User: My starting design is a 66-residue minibinder against a Coprobacter MmcQ/YjbR family DNA-binding protein.

Target: MTVEDLRDYCLSLPGVTEKMPWIGRKVYSGGLCFYICGKWFCFCDVDNFDFINIKLPSEMGEELRSEYDAVRPGWHMNKKYWNSIYPGRDLSDVRIKELIRISYDTVVASLPLKDRTGLMPQEST

Starting design: MTKEEVLRIVEEKLPPSSAAQVREALEYFGNSLEAIELVKELFEEYNIELPKSIQQLLEELKREEQ

How does it sit?

Reply: The structures and binding effects here are all computed, and none has been tested experimentally. On binder helix 2, Glu24, Tyr28 and Phe29 meet a largely aromatic patch around target Trp22, Trp40 and Met77. Helix 3 lies along the target loop from Arg25 to Tyr28. Each mutant is compared with the parent, the best design so far.

User: Binder Tyr28 and Phe29 touch that patch, and Glu34 and Leu42 the loop. Does the Y28F, F29Y, E34V, L42I mutant hold on as well as before?

Reply: No, it is predicted to hold far less well. No reliable pose emerges, and no single substitution can be blamed.

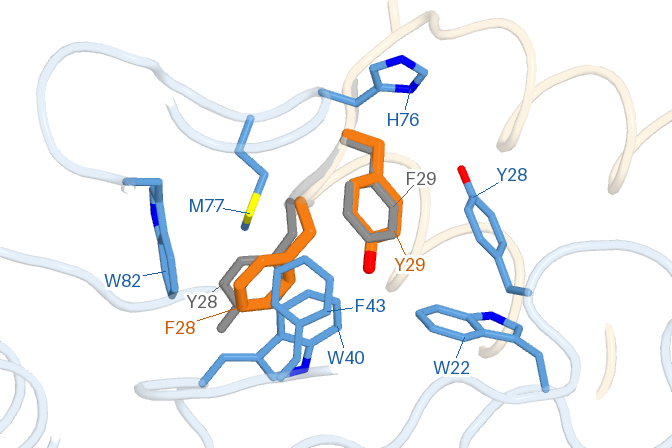
F29Y and Y28F overlaid on the parent's pose, with old side chains gray, new ones orange and target residues, including Trp22 and Trp40, blue. Dashes in these pictures mark polar contacts in a single prediction; only those that persist from model to model count as bonds in the text.

User: Binder Glu41 touches target Arg25 and hydrogen-bonds to the Lys26 backbone. Is binding increased, decreased or unchanged by E41Y?

Reply: Decreased, in the prediction. The pose is uncertain, but losing that hydrogen bond may matter in this parent.

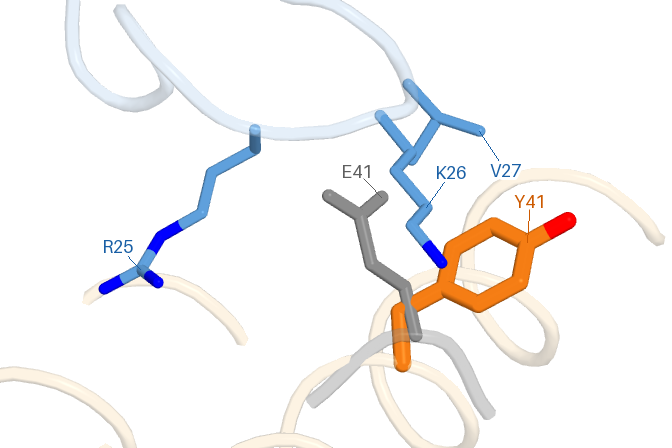
E41Y beside target Arg25, Lys26 and Val27.

User: Binder Glu24 hydrogen-bonds to target Tyr35 and Trp40, while Glu34 and Glu41 line the target loop. Are E24L, E34S and E41K likely to reinforce the interaction?

Reply: No, they are expected to undermine it severely, leaving no dependable pose. Leucine cannot make Glu24's hydrogen bonds, which may contribute.

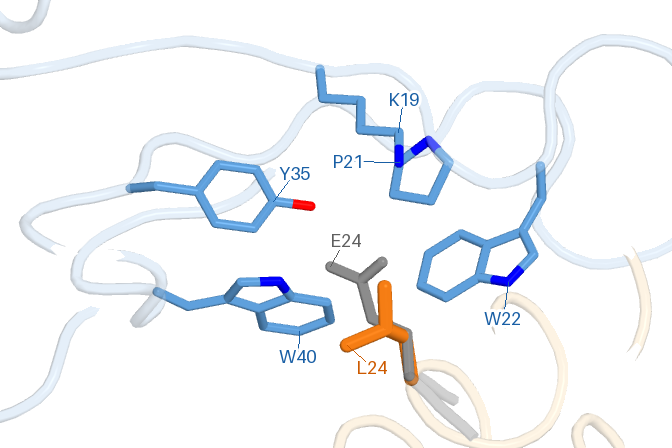
E24L overlaid on the parent's pose near target Tyr35 and Trp40.

User: Binder Tyr28 hydrogen-bonds to the target's Trp40 backbone and touches its Met77 and Trp82. Judge Y28L: does binding drop?

Reply: Yes, predicted binding drops. Placement is unclear, but leucine lacks both the ring and the hydroxyl that probably secure this spot.

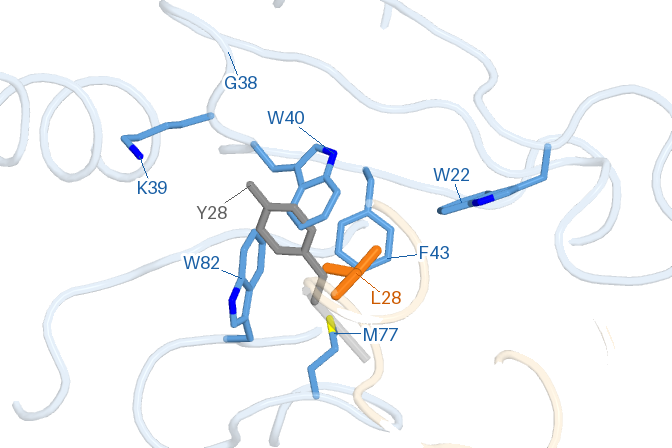
Y28L near target Trp40, Met77 and Trp82.

User: Binder Tyr28 and Phe29 occupy the patch, and Ala35's backbone bonds to target Tyr28. Assume Y28K, F29W and A35L are introduced. Is binding predicted to drop?

Reply: Yes, it is predicted to drop sharply, with no settled pose. Added charge and bulk may fit the patch poorly.

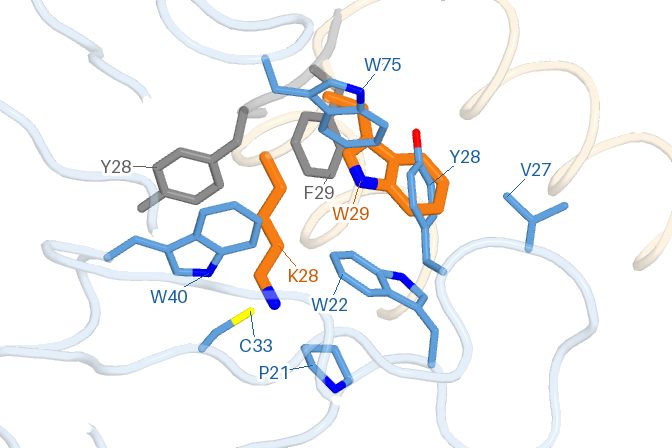
F29W and Y28K overlaid on the parent's pose near target Trp22 and Trp40.

User: Binder Gln21 hydrogen-bonds to target Pro21, Trp22 and Arg25. Does Q21G make the binder stickier?

Reply: No, it is modelled as about equally sticky, so the parent stays. Glycine keeps only the backbone bond to target Trp22, suggesting the side chain adds little.

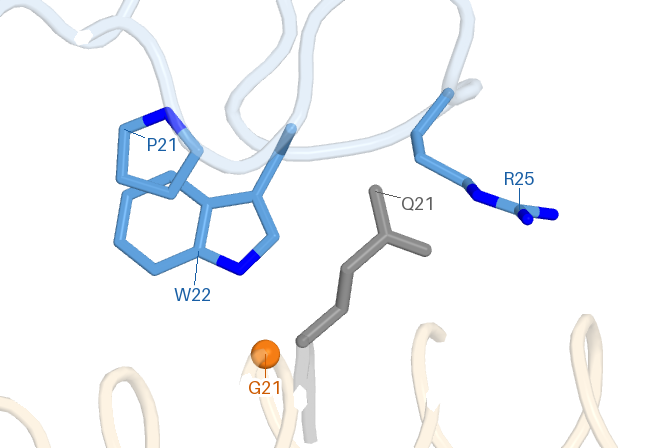
Q21G beside target Pro21, Trp22 and Arg25.

User: Binder Phe29 sits in the patch, Glu37 grazes target Val27, and Leu42 meets target Arg25. With F29Y, E37H and L42M, does it hold as well?

Reply: No, its predicted hold is much weaker and its pose unresolved. A hydroxyl may be unwelcome in Phe29's largely nonpolar surroundings, though that substitution is not isolated.

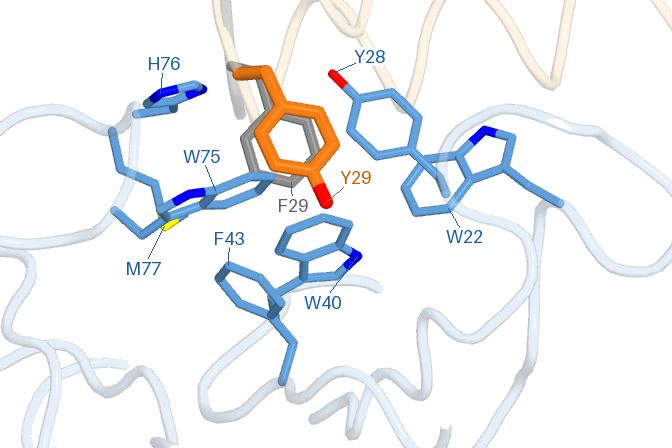
F29Y overlaid on the parent's pose among target Trp22, Phe43 and Trp75.

User: Binder Gln21 bonds to target Trp22, Glu27 pairs with target Lys39, and Glu41 bonds to target Lys26. Classify the effect of Q21P, E27W and E41Y.

Reply: Computed binding is greatly decreased, without a trustworthy pose. Proline could distort helix 2, and tryptophan cannot keep the salt bridge.

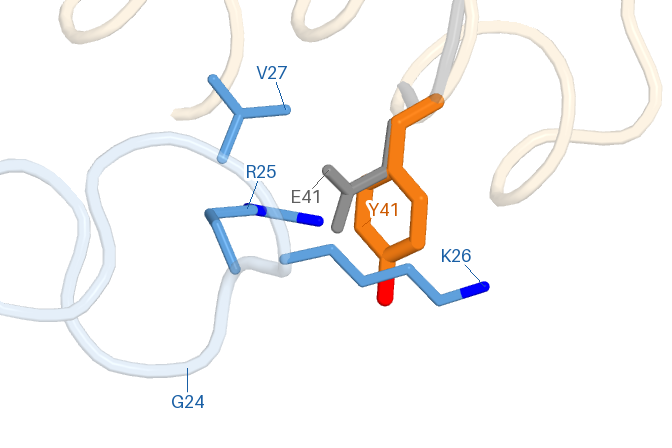
E41Y overlaid on the parent's pose near target Arg25 and Lys26.

User: Binder Glu34 rests against target Val27 and Tyr28. Is E34F likely to reinforce the interaction?

Reply: No, it is expected to stay about as it is, and the parent stands. Phenylalanine also reaches target Trp22, but binder Ala25 and Phe29 lose target Tyr28, perhaps cancelling the gain.

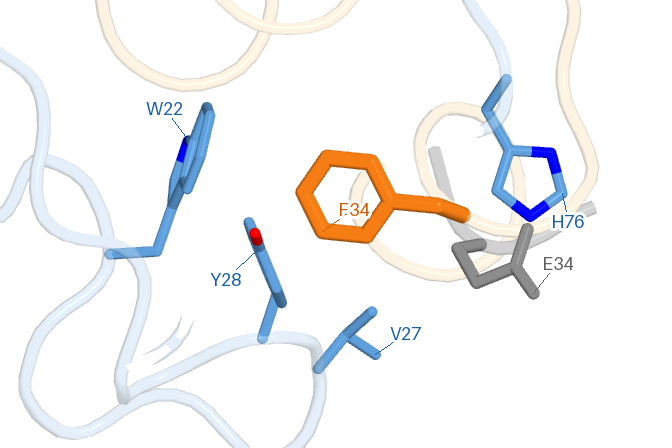
E34F near target Trp22, Val27 and Tyr28.

User: Judge E34V, at that same loop contact: does binding drop?

Reply: No, predicted binding climbs, and this becomes the parent. Valine touches target Tyr28, Trp75 and His76, and binder Glu41 gains a bond to the target's Val27 backbone. Compact nonpolar packing apparently outweighs the hydrogen bonds lost from binder Ser32 and Ala35 to target Tyr28.

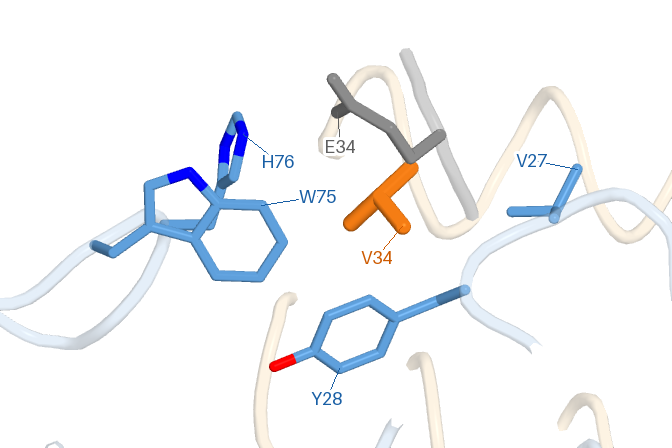
E34V near target Tyr28, Trp75 and His76.

User: Binder Val34 now makes those contacts, Ser18 has no steady partner, and Glu37 skims target Val27. Assuming S18A, V34F and E37A, is binding predicted to drop?

Reply: Yes, it is predicted to drop. Phe34 touches only target Val27, suggesting the ring cannot use valine's niche, though the other substitutions may contribute.

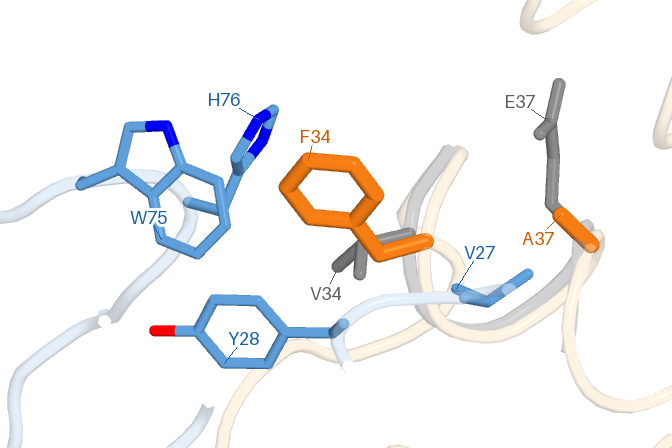
V34F and E37A near target Val27, Trp75 and His76.

User: Binder Tyr28 bonds to the target's Trp40 backbone. Does Y28F alone make it stickier?

Reply: No, it is modelled as far less sticky. The ring touches target Lys39 and Trp40 but leaves Met77 and Trp82, and binder Glu27 loses its salt bridge. The hydroxyl probably anchors the ring through that backbone bond.

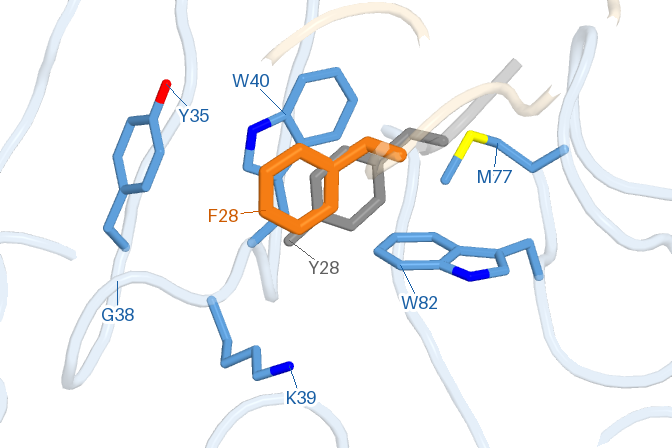
Y28F near target Lys39, Trp40 and Trp82.

User: Binder Ser32, in a loop, touches target His76, and Leu42 meets target Arg25. Ile36 and Arg63 have no steady target contact. With S32G, I36M, L42I and R63K, does it hold as well?

Reply: Yes, and it is predicted to hold even better, so all four carry forward. Ile42 still meets target Arg25, which gains a hydrogen bond from binder Ser18. The other three make no lasting contact, and the contacts do not show which substitution helps.

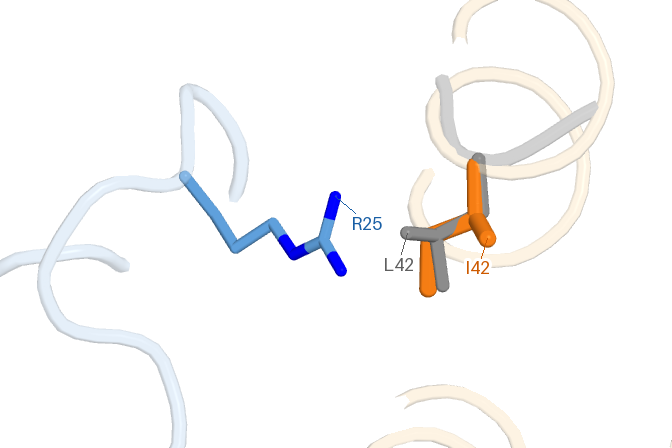
L42I beside target Arg25.

User: Binder Glu24 and Tyr28 both hydrogen-bond to target Trp40, while Glu37 brushes target Val27. Classify the effect of E24F, Y28M and E37M.

Reply: Predicted binding is greatly decreased. Phe24 lies against target Lys19, Pro21 and Trp22, and Met28 against target Trp22, Cys33, Trp40 and Phe43. Nonpolar contact seemingly cannot replace the lost hydrogen bonds and binder Glu27's salt bridge.

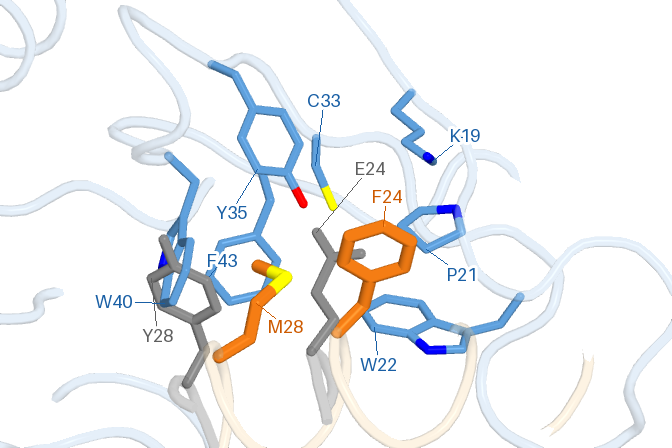
Y28M and E24F near target Trp22, Tyr35 and Trp40.

User: Binder Glu24, Tyr28 and Phe29 cover the patch, and Leu38 touches target Trp22, Arg25 and Val27. Are E24M, Y28H, F29T and L38Y likely to reinforce the interaction?

Reply: No, they are expected to undermine it badly. No convincing pose appears, plausibly because so much of the central interface changes together.

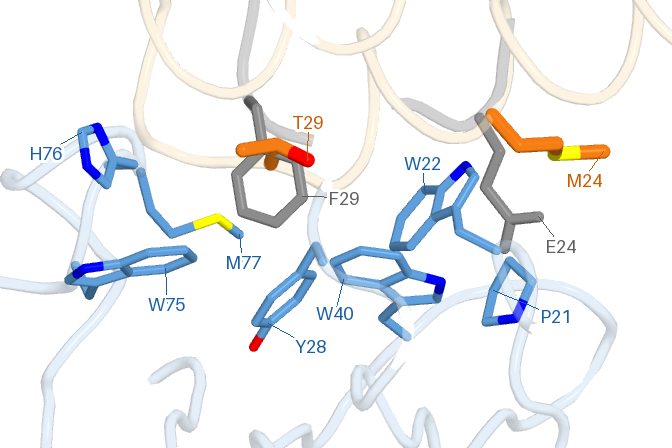
F29T and E24M overlaid on the parent's pose near target Trp22 and Trp40.

User: Binder Gln21, Glu24 and Glu27 make polar contacts with target Pro21, Tyr35 and Lys39 respectively, and Ile42 meets target Arg25. Judge Q21Y, E24L, E27D and I42V: does binding drop?

Reply: Yes, computed binding drops steeply, and the placement is unreliable. Leucine forfeits Glu24's hydrogen bonds, and the shorter aspartate may reach target Lys39 poorly.

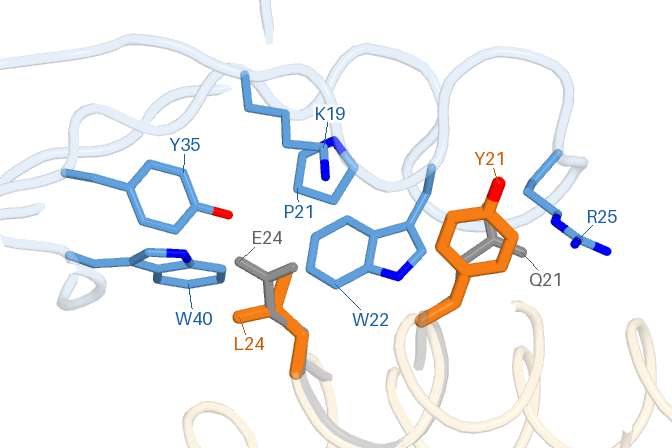
E24L and Q21Y near target Pro21, Tyr35 and Trp40.

User: Binder Leu38 nestles among target Trp22, Arg25 and Val27. Assume L38W is introduced. Is binding predicted to drop?

Reply: Yes, it is predicted to drop a long way. Tryptophan touches target Trp22, Arg25 and Tyr28 and bonds to the Val27 backbone, but binder Ser18 and Glu41 lose hydrogen bonds to that loop. Its bulk may disturb the fit despite the new contacts.

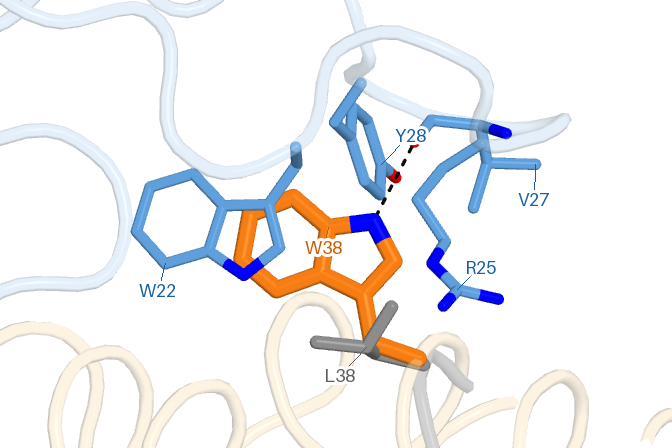
L38W among target Trp22, Arg25, Val27 and Tyr28.

User: Binder Val34 touches target Trp75 and His76, Ile42 meets target Arg25, and Gly32 and Lys63 lack steady partners. Does reverting with G32S, V34E, I42L and K63R make it stickier?

Reply: No, it is modelled as less sticky. The hydrogen bonds to target Tyr28 return, but Glu34 misses target Trp75 and His76, which probably explains part of the loss.

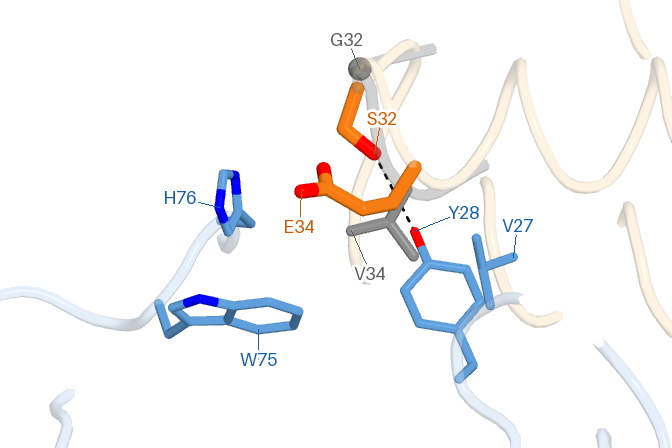
V34E and G32S near target Tyr28, Trp75 and His76.

User: Binder Ser18 bonds to target Arg25, Glu37 grazes target Val27, and Glu41 bonds to the target's Lys26 and Val27 backbones. With S18A, E37K and E41Y, does it hold as well?

Reply: Yes, and its predicted hold is even better, making this the parent. Tyr41 rests on target Lys26 and Val27, and binder Val34 and Leu38 gain contact with target Tyr28. Ala18 and Lys37 hardly reach the target. Since E41Y alone hurts the starting design, its effect probably depends on its neighbours.

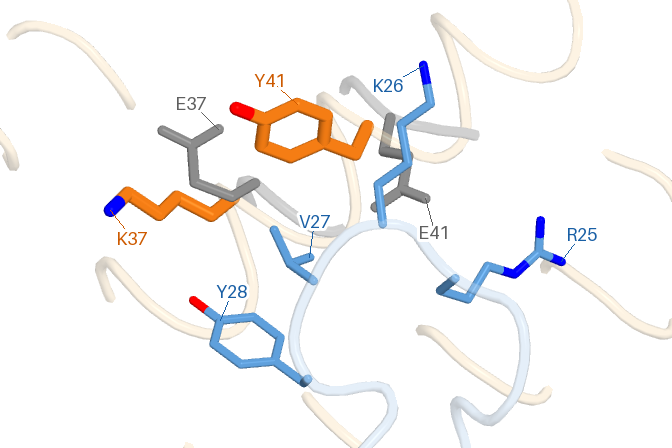
E41Y and E37K along target Arg25, Lys26, Val27 and Tyr28.

User: Which design comes out best overall?

Reply: That last mutant, which carries S18A, S32G, E34V, I36M, E37K, E41Y, L42I and R63K. It is predicted to bind far better than the start, with a confidently modelled interface.

Final design: MTKEEVLRIVEEKLPPSAAAQVREALEYFGNGLVAMKLVKYIFEEYNIELPKSIQQLLEELKKEEQ

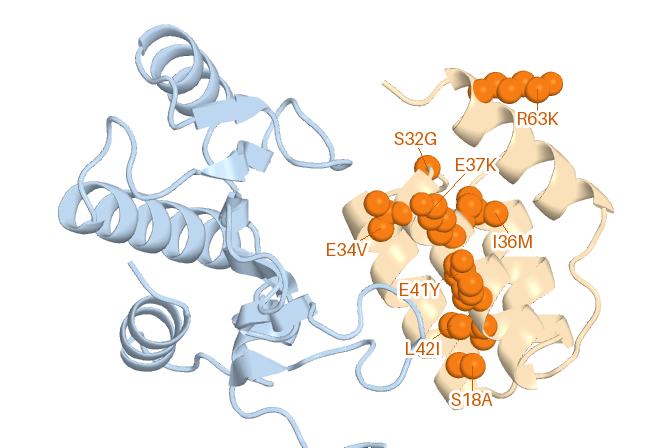
The final complex, with the target pale blue, the binder pale orange and side chains that differ from the start as orange spheres.

User: What does this target want from a binder?

Reply: The predictions favor a helix 2 that combines aromatic packing with well-placed polar groups. Binder Tyr28 has the clearest support, needing its hydroxyl for the target's Trp40 backbone. They also favor keeping Glu24 for target Tyr35 and Trp40, Glu27 for target Lys39, and Phe29 for the aromatic patch, although these three change only alongside other substitutions. Binder Gln21's side chain appears dispensable.

On helix 3, they favor modest nonpolar side chains: Val34 against target Trp75 and His76, and Leu38 and Ile42 along the target loop. Tyr41 suits that loop only in some backgrounds. They argue against tryptophan at binder position 38, and against trading the hydrogen bonds at binder positions 24 and 28 for nonpolar contact alone.